Student: A methionine lies on a strand of the target, right under the nanobody's CDR3 loop, with more methionines nearby. The target is a DUF2185 domain-containing protein from Bacillota, possibly just one domain.

Target: MFGKKKVFEDLPNTMVLTTKEVIANKRGILFVSHDADDGMWQFHCGTDVDMEDAMMVALEEIIDFDPAITAIADLPLGWVAWREDITSPWKREEAN

Starting nanobody: EVQLVESGGGLVQPGGSLRLSCAASGRTSDIKIMAWFRQAPGQEREFVAGIRGSTGITLYADSVRGRFTNSRDNSKNTLYLQMNSLRAEDTAVYYCAALVRLYAYSNDPENAMDYWGQGTLVTVSS

Modelled complex:
Amino acid sequence: MFGKKKVFEDLPNTMVLTTKEVIANKRGILFVSHDADDGMWQFHCGTDVDMEDAMMVALEEIIDFDPAITAIADLPLGWVAWREDITSPWKREEAN
Amino acid sequence: EVQLVESGGGLVQPGGSLRLSCAASGRTSDIKIMAWFRQAPGQEREFVAGIRGSTGITLYADSVRGRFTNSRDNSKNTLYLQMNSLRAEDTAVYYCAALVRLYAYSNDPENAMDYWGQGTLVTVSS
């Protein structure tokens, strides 16, 4: 086994939510939610997204798109993370 | 366990409309996503539309976006698919499916679903 690094505990084939803006239009991920209600992860290019464009994909597709996303792999259930741009550090807080 | 029963399929002319229903029973509180898939003769089963149980957020395949609408009844146990502006290529058996466990055995949404209905045939023909 390779040495330890920050990885998602979720299996790579776990279904997660995103939008076409991220997957098809290649916009950087700026907002992540790990939802307490049902355990779902969400990955978005911001907080003002059109959910008519929502997509369900495997977690590994998100990781393939943005391999550095594992920086927030330990985000607890009920928390969100956001950043101003792809070069900014993540900020984390509990969702209310 | 979860049981899913589809209804509402039939024969319709191009440009017409149909409304499909999927009644869920059993441990329905465990359902995270309810979805519609379809399979045309000689084709692989494909995702059509879905709805997230906790939020009601809808998901659509590009081929049906703007023509099909997902919704739920007040109990959230019946999923509807309103199909408008139907085309010959929409001819398929439509399946209701439910995702209970987020940790799937496959990367494809079809293979991630835990429960399936028996299907309802939609034929679009003049």

Tutor: That is the target's M15, numbering sequentially along each chain rather than by an antibody scheme. Binder CDR3 covers it and N13, CDR1 meets M40 and M56, and CDR2 reaches D35 and D38. All structures and binding effects here are computed, with no experimental test.

Student: What does A104→V do in CDR3?

Tutor: Predicted binding is sharply reduced. Binder A104 rests against target N13 and hydrogen-bonds to it through the backbone. With valine, no reliable pose emerges; the branched side chain may crowd that approach.

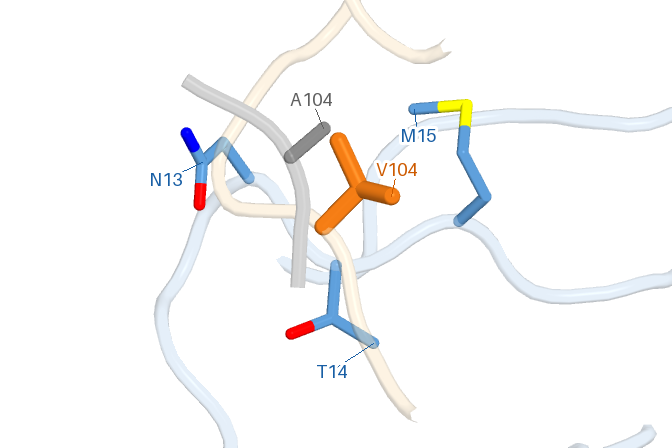
A104→V laid onto the earlier pose near N13, T14 and M15, with the old side chain gray, the new orange and target residues blue. Only one of the repeated predictions is pictured each time, with dashes for its possible hydrogen bonds; a bond that most other predictions lack is treated as absent in the text.

Student: And S106→G + N111→D, in the same loop?

Tutor: This mutant is expected to be a stronger binder and becomes the template, the design that further mutations build on. Position 106 only grazes target N13 either way, and 111 makes no lasting contact, so the contacts don't explain the gain.

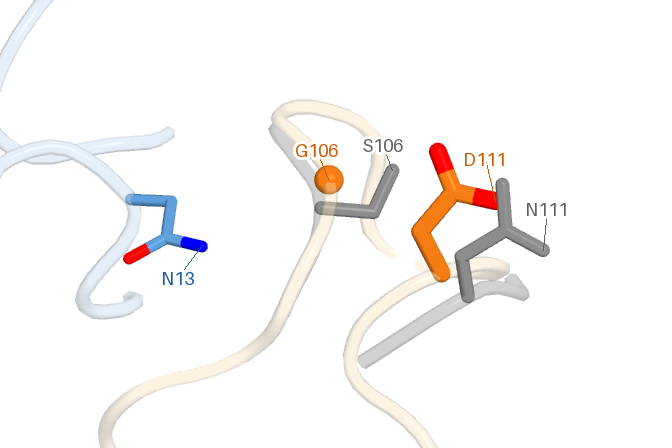
S106→G + N111→D, with target N13.

Student: What about I33→V + G106→S?

Tutor: Predicted binding is reduced. In CDR1, the shorter valine keeps target M56 but loses M40. Binder P109 also leaves M56, while Y103 picks up T14. Thinner methionine packing may matter, but the restored serine could too.

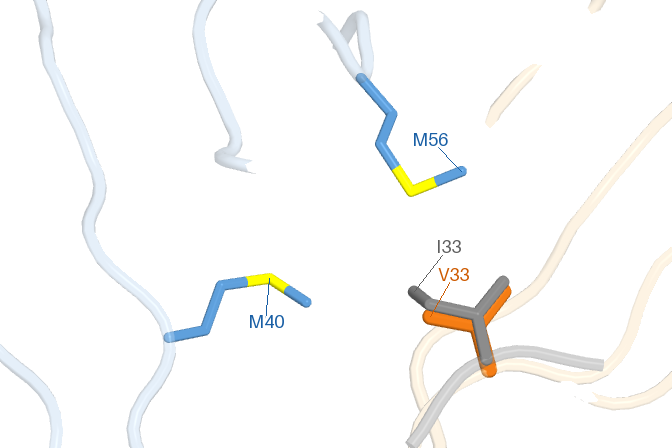
I33→V beside target M40 and M56.

Student: How does I33→M + N107→Q fare?

Tutor: It is predicted to be very damaging. In the template, binder I33 lies against target M40 and M56, and CDR3's N107 against A58. Both replacements are longer and may not fit, and the complex cannot be modeled with confidence.

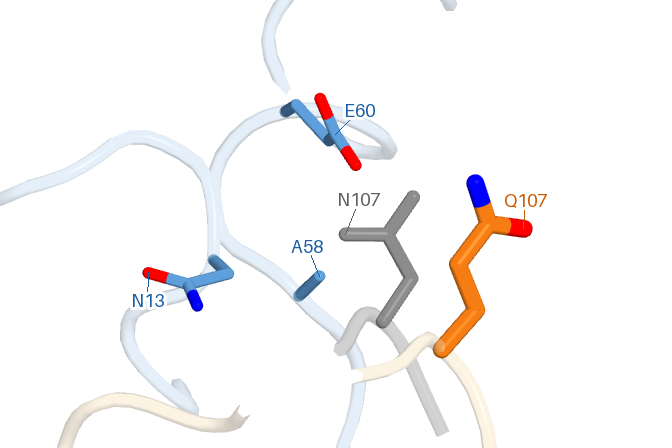
N107→Q near target N13, A58 and E60.

Student: What happens with A104→G?

Tutor: Predicted binding is improved, and glycine is carried forward. The backbone hydrogen bond to target N13 stays, and binder Y103 now leans on N13 too. Together with the valine result, this suggests that less bulk lets the loop settle better.

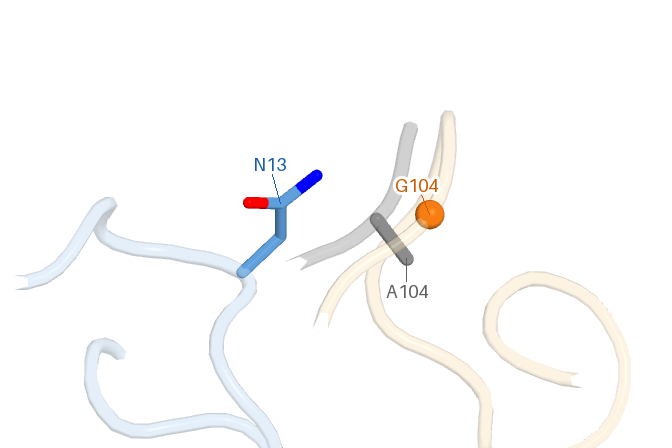
A104→G beside target N13.

Student: And L99→M, early in CDR3?

Tutor: It is predicted to be advantageous and joins the template. Leucine touches target M15, whereas methionine spans M15 and M56, probably because its flexible, unbranched chain reaches farther. Binder L59 also gains M56, and N107 hydrogen-bonds to target E60.

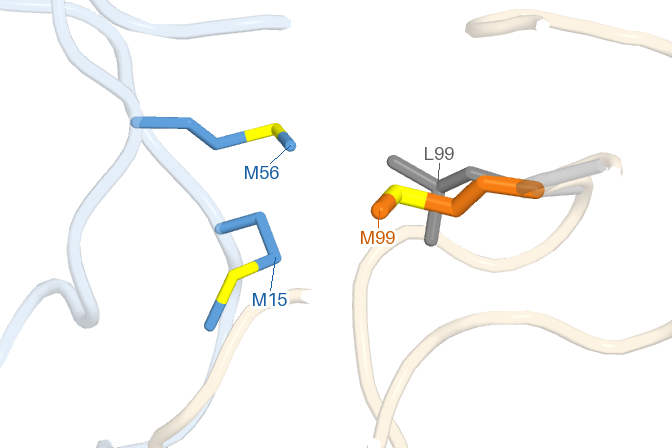
L99→M with target M15 and M56.

Student: What comes of I33→V + D108→E + P109→I?

Tutor: A stronger binder is expected, so all three are kept. Position 33 still touches target M56, and 108 still skims M15. I109 keeps proline's contact with M56 but not M15, and binder R52 loses target L17. These contacts don't account for the gain, and no single mutation can be credited.

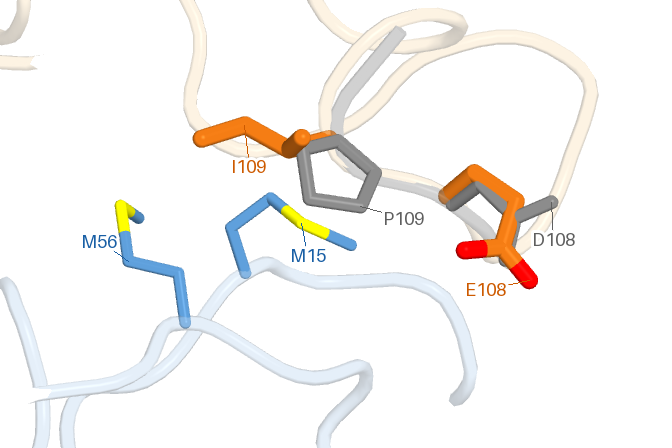
P109→I + D108→E near target M15 and M56.

Student: How about M99→F?

Tutor: Predicted binding is greatly reduced. Phenylalanine still meets target M15 and M56, but the nanobody shifts. It gains contacts with M51, T14 and the N13 backbone, while binder V33 leaves M56, and K32 and S54 lose their hydrogen bonds to target D38. The rigid ring seems to fit only by displacing its neighbors.

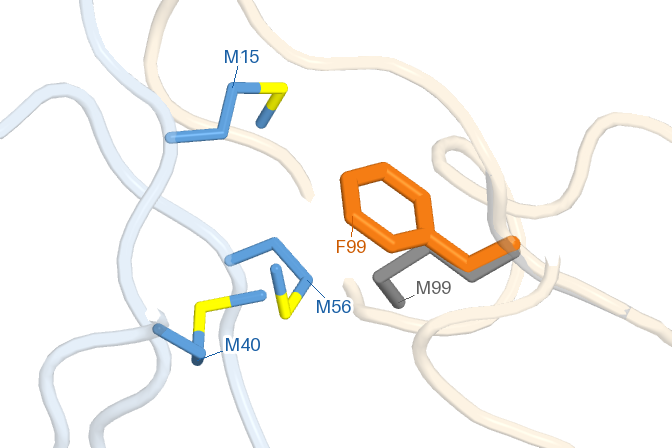
M99→F with target M15, M40 and M56, the old binder laid onto the new pose.

Student: What does Y103→F do in CDR3?

Tutor: This mutant is expected to be a much weaker binder. Tyrosine lies against target L11 and N13, and removing just its hydroxyl leaves the pose uncertain. A polar tip may suit this spot, though no hydrogen bond from it is evident.

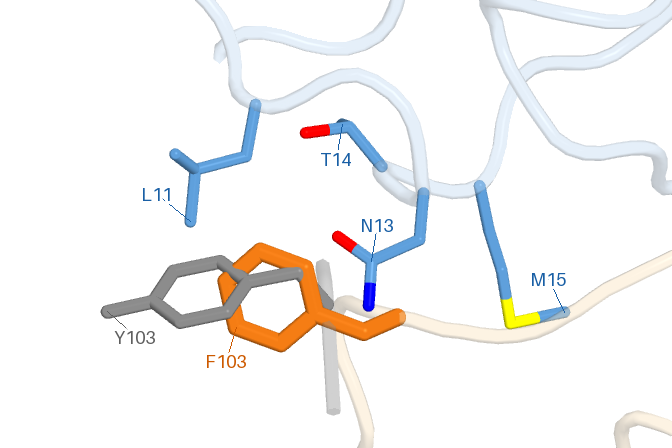
Y103→F near target L11, N13, T14 and M15.

Student: And V33→Q + G104→D + N107→R?

Tutor: The combination is predicted to be severely damaging, with no dependable pose. It puts a polar group where binder V33 meets target M56, a charged side chain beside N13, and a long arginine where N107 meets A58 and E60. Any of these could be responsible.

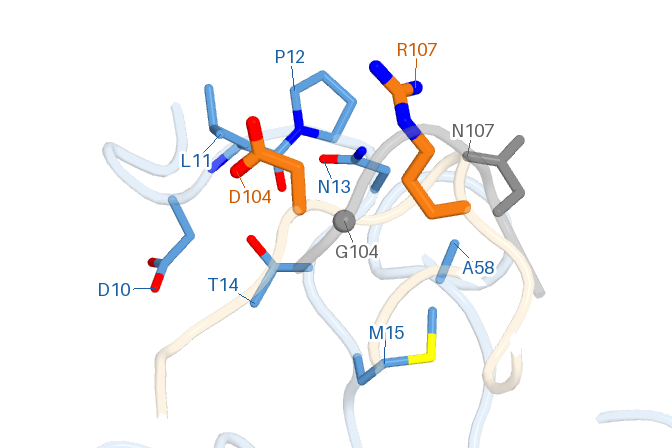
N107→R + G104→D laid onto the earlier pose, near target D10 through M15 and A58.

Student: What about M99→I + I109→Y?

Tutor: Predicted binding is much reduced. Y109 covers target M15 and M56 and hydrogen-bonds to the M56 backbone. However, I99 has no stable hold on the target, and binder N107 loses A58 and E60. The tyrosine's gains apparently don't cover those losses.

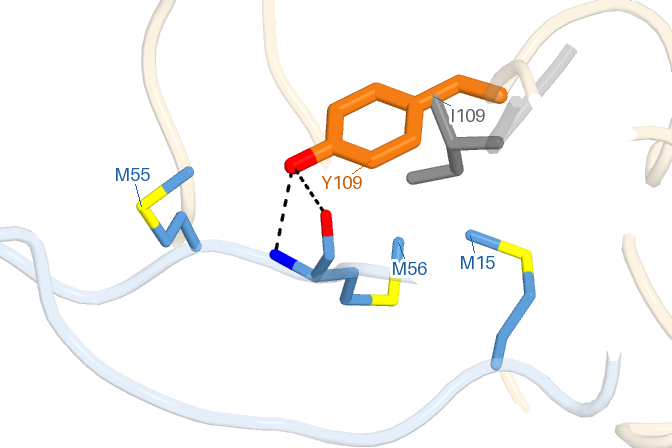
I109→Y beside target M15, M55 and M56.

Student: How does K32→H + Y103→Q + N107→D do?

Tutor: It is expected to be a weaker binder. In CDR1, H32 still touches target D38 but lacks lysine's hydrogen bond to its backbone. D107 gives up A58 and replaces the hydrogen bond to E60 with likely charge repulsion. Q103 retains L11 and N13, which fits the polar-tip idea without proving it.

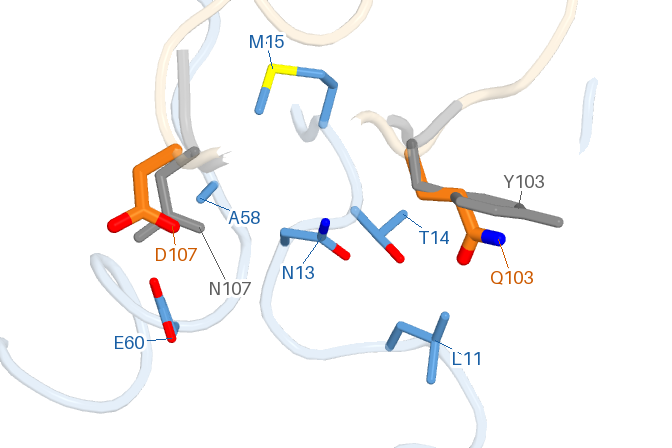
N107→D + Y103→Q near target L11, N13, T14, M15, A58 and E60.

Student: And G104→N + E108→Q?

Tutor: The pair is predicted to be damaging. The backbone hydrogen bond from 104 to target N13 survives, and 108 still brushes M15, so the contacts offer no explanation. A preference for glycine at 104 would fit, though losing the charge at 108 may contribute.

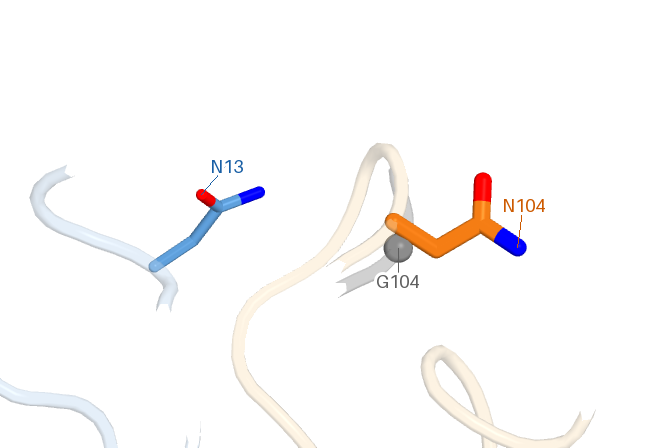
G104→N beside target N13.

Student: What does Y105→P do in CDR3?

Tutor: Predicted binding is essentially unchanged, and the template keeps tyrosine. Either residue makes only glancing contact with target N13, so the ring probably adds little to the interface.

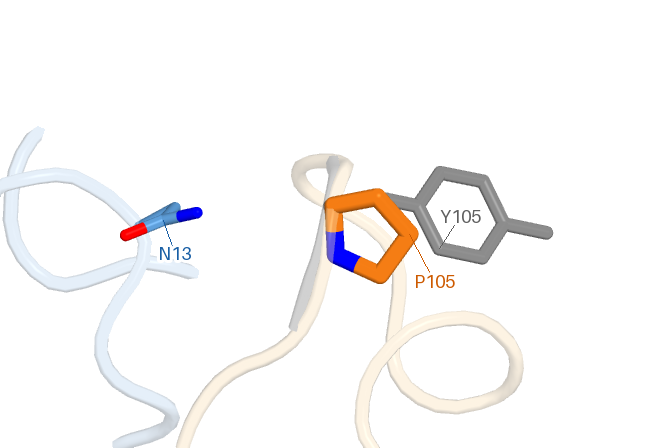
Y105→P near target N13.

Student: What about R52→Y + L102→N?

Tutor: A far weaker binder is expected. In CDR2, tyrosine touches target L17, D38 and M40, but trades arginine's salt bridges with D35 and D38 for hydrogen bonds. In CDR3, N102 keeps the backbone pairing with M15 but loses leucine's contact with M40. Lost charge pairing and lost nonpolar packing are both plausible causes.

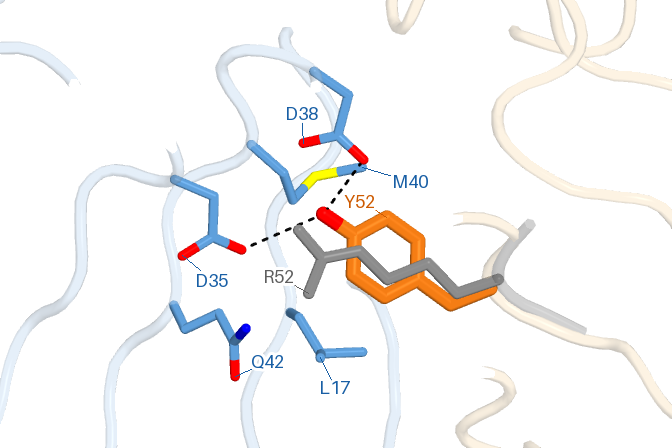
R52→Y among target L17, D35, D38, M40 and Q42.

Student: And Y103→F + N107→L?

Tutor: Predicted binding is strongly reduced, and the binder's placement is unresolved. Leucine cannot make asparagine's hydrogen bond to target E60, but Y103→F alone already has a similar effect, so leucine's share is unclear.

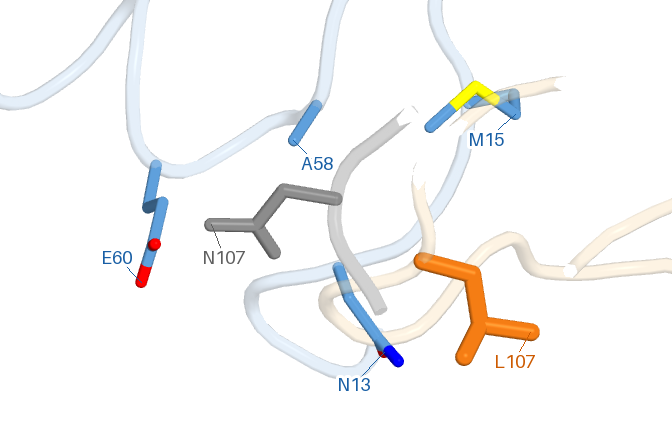
N107→L laid onto the earlier pose near target N13, M15, A58 and E60.

Student: Which design comes out best overall?

Tutor: The one carrying I33→V + L99→M + A104→G + S106→G + D108→E + P109→I + N111→D. Its interface is modeled confidently, and predicted binding is greatly improved over the start.

Final nanobody: EVQLVESGGGLVQPGGSLRLSCAASGRTSDIKVMAWFRQAPGQEREFVAGIRGSTGITLYADSVRGRFTNSRDNSKNTLYLQMNSLRAEDTAVYYCAAMVRLYGYGNEIEDAMDYWGQGTLVTVSS

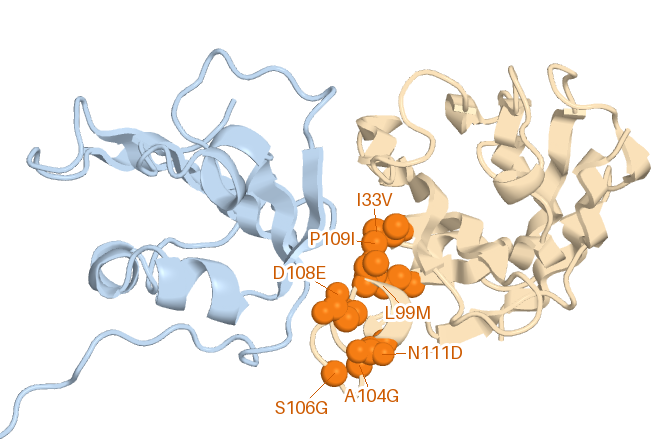
The final complex, with the target pale blue, the binder pale orange and side chains that differ from the start as orange spheres.

Student: So what does this target want from a binder?

Tutor: The predictions favor nonpolar cover for its methionines: flexible M99 across M15 and M56, V33, L59 and I109 on M56, and L102 on M40. Along target L11 to M15, they favor backbone hydrogen bonds from binder 102 and 104, with glycine at 104 and tyrosine at 103. Binder 105 tolerates proline.

Around that patch, the favored design answers target D35 and D38 with R52, helped at D38 by K32 and S54. It pairs framework D62 with target K20, and neutral N107 with E60. Support for these is less direct, since they change only in combinations or not at all.

The predictions disfavor phenylalanine at 99 or 103 and valine at 104, and more tentatively an acid facing E60 or the loss of arginine at 52. New contacts are a poor bargain in these models when they cost existing hydrogen bonds.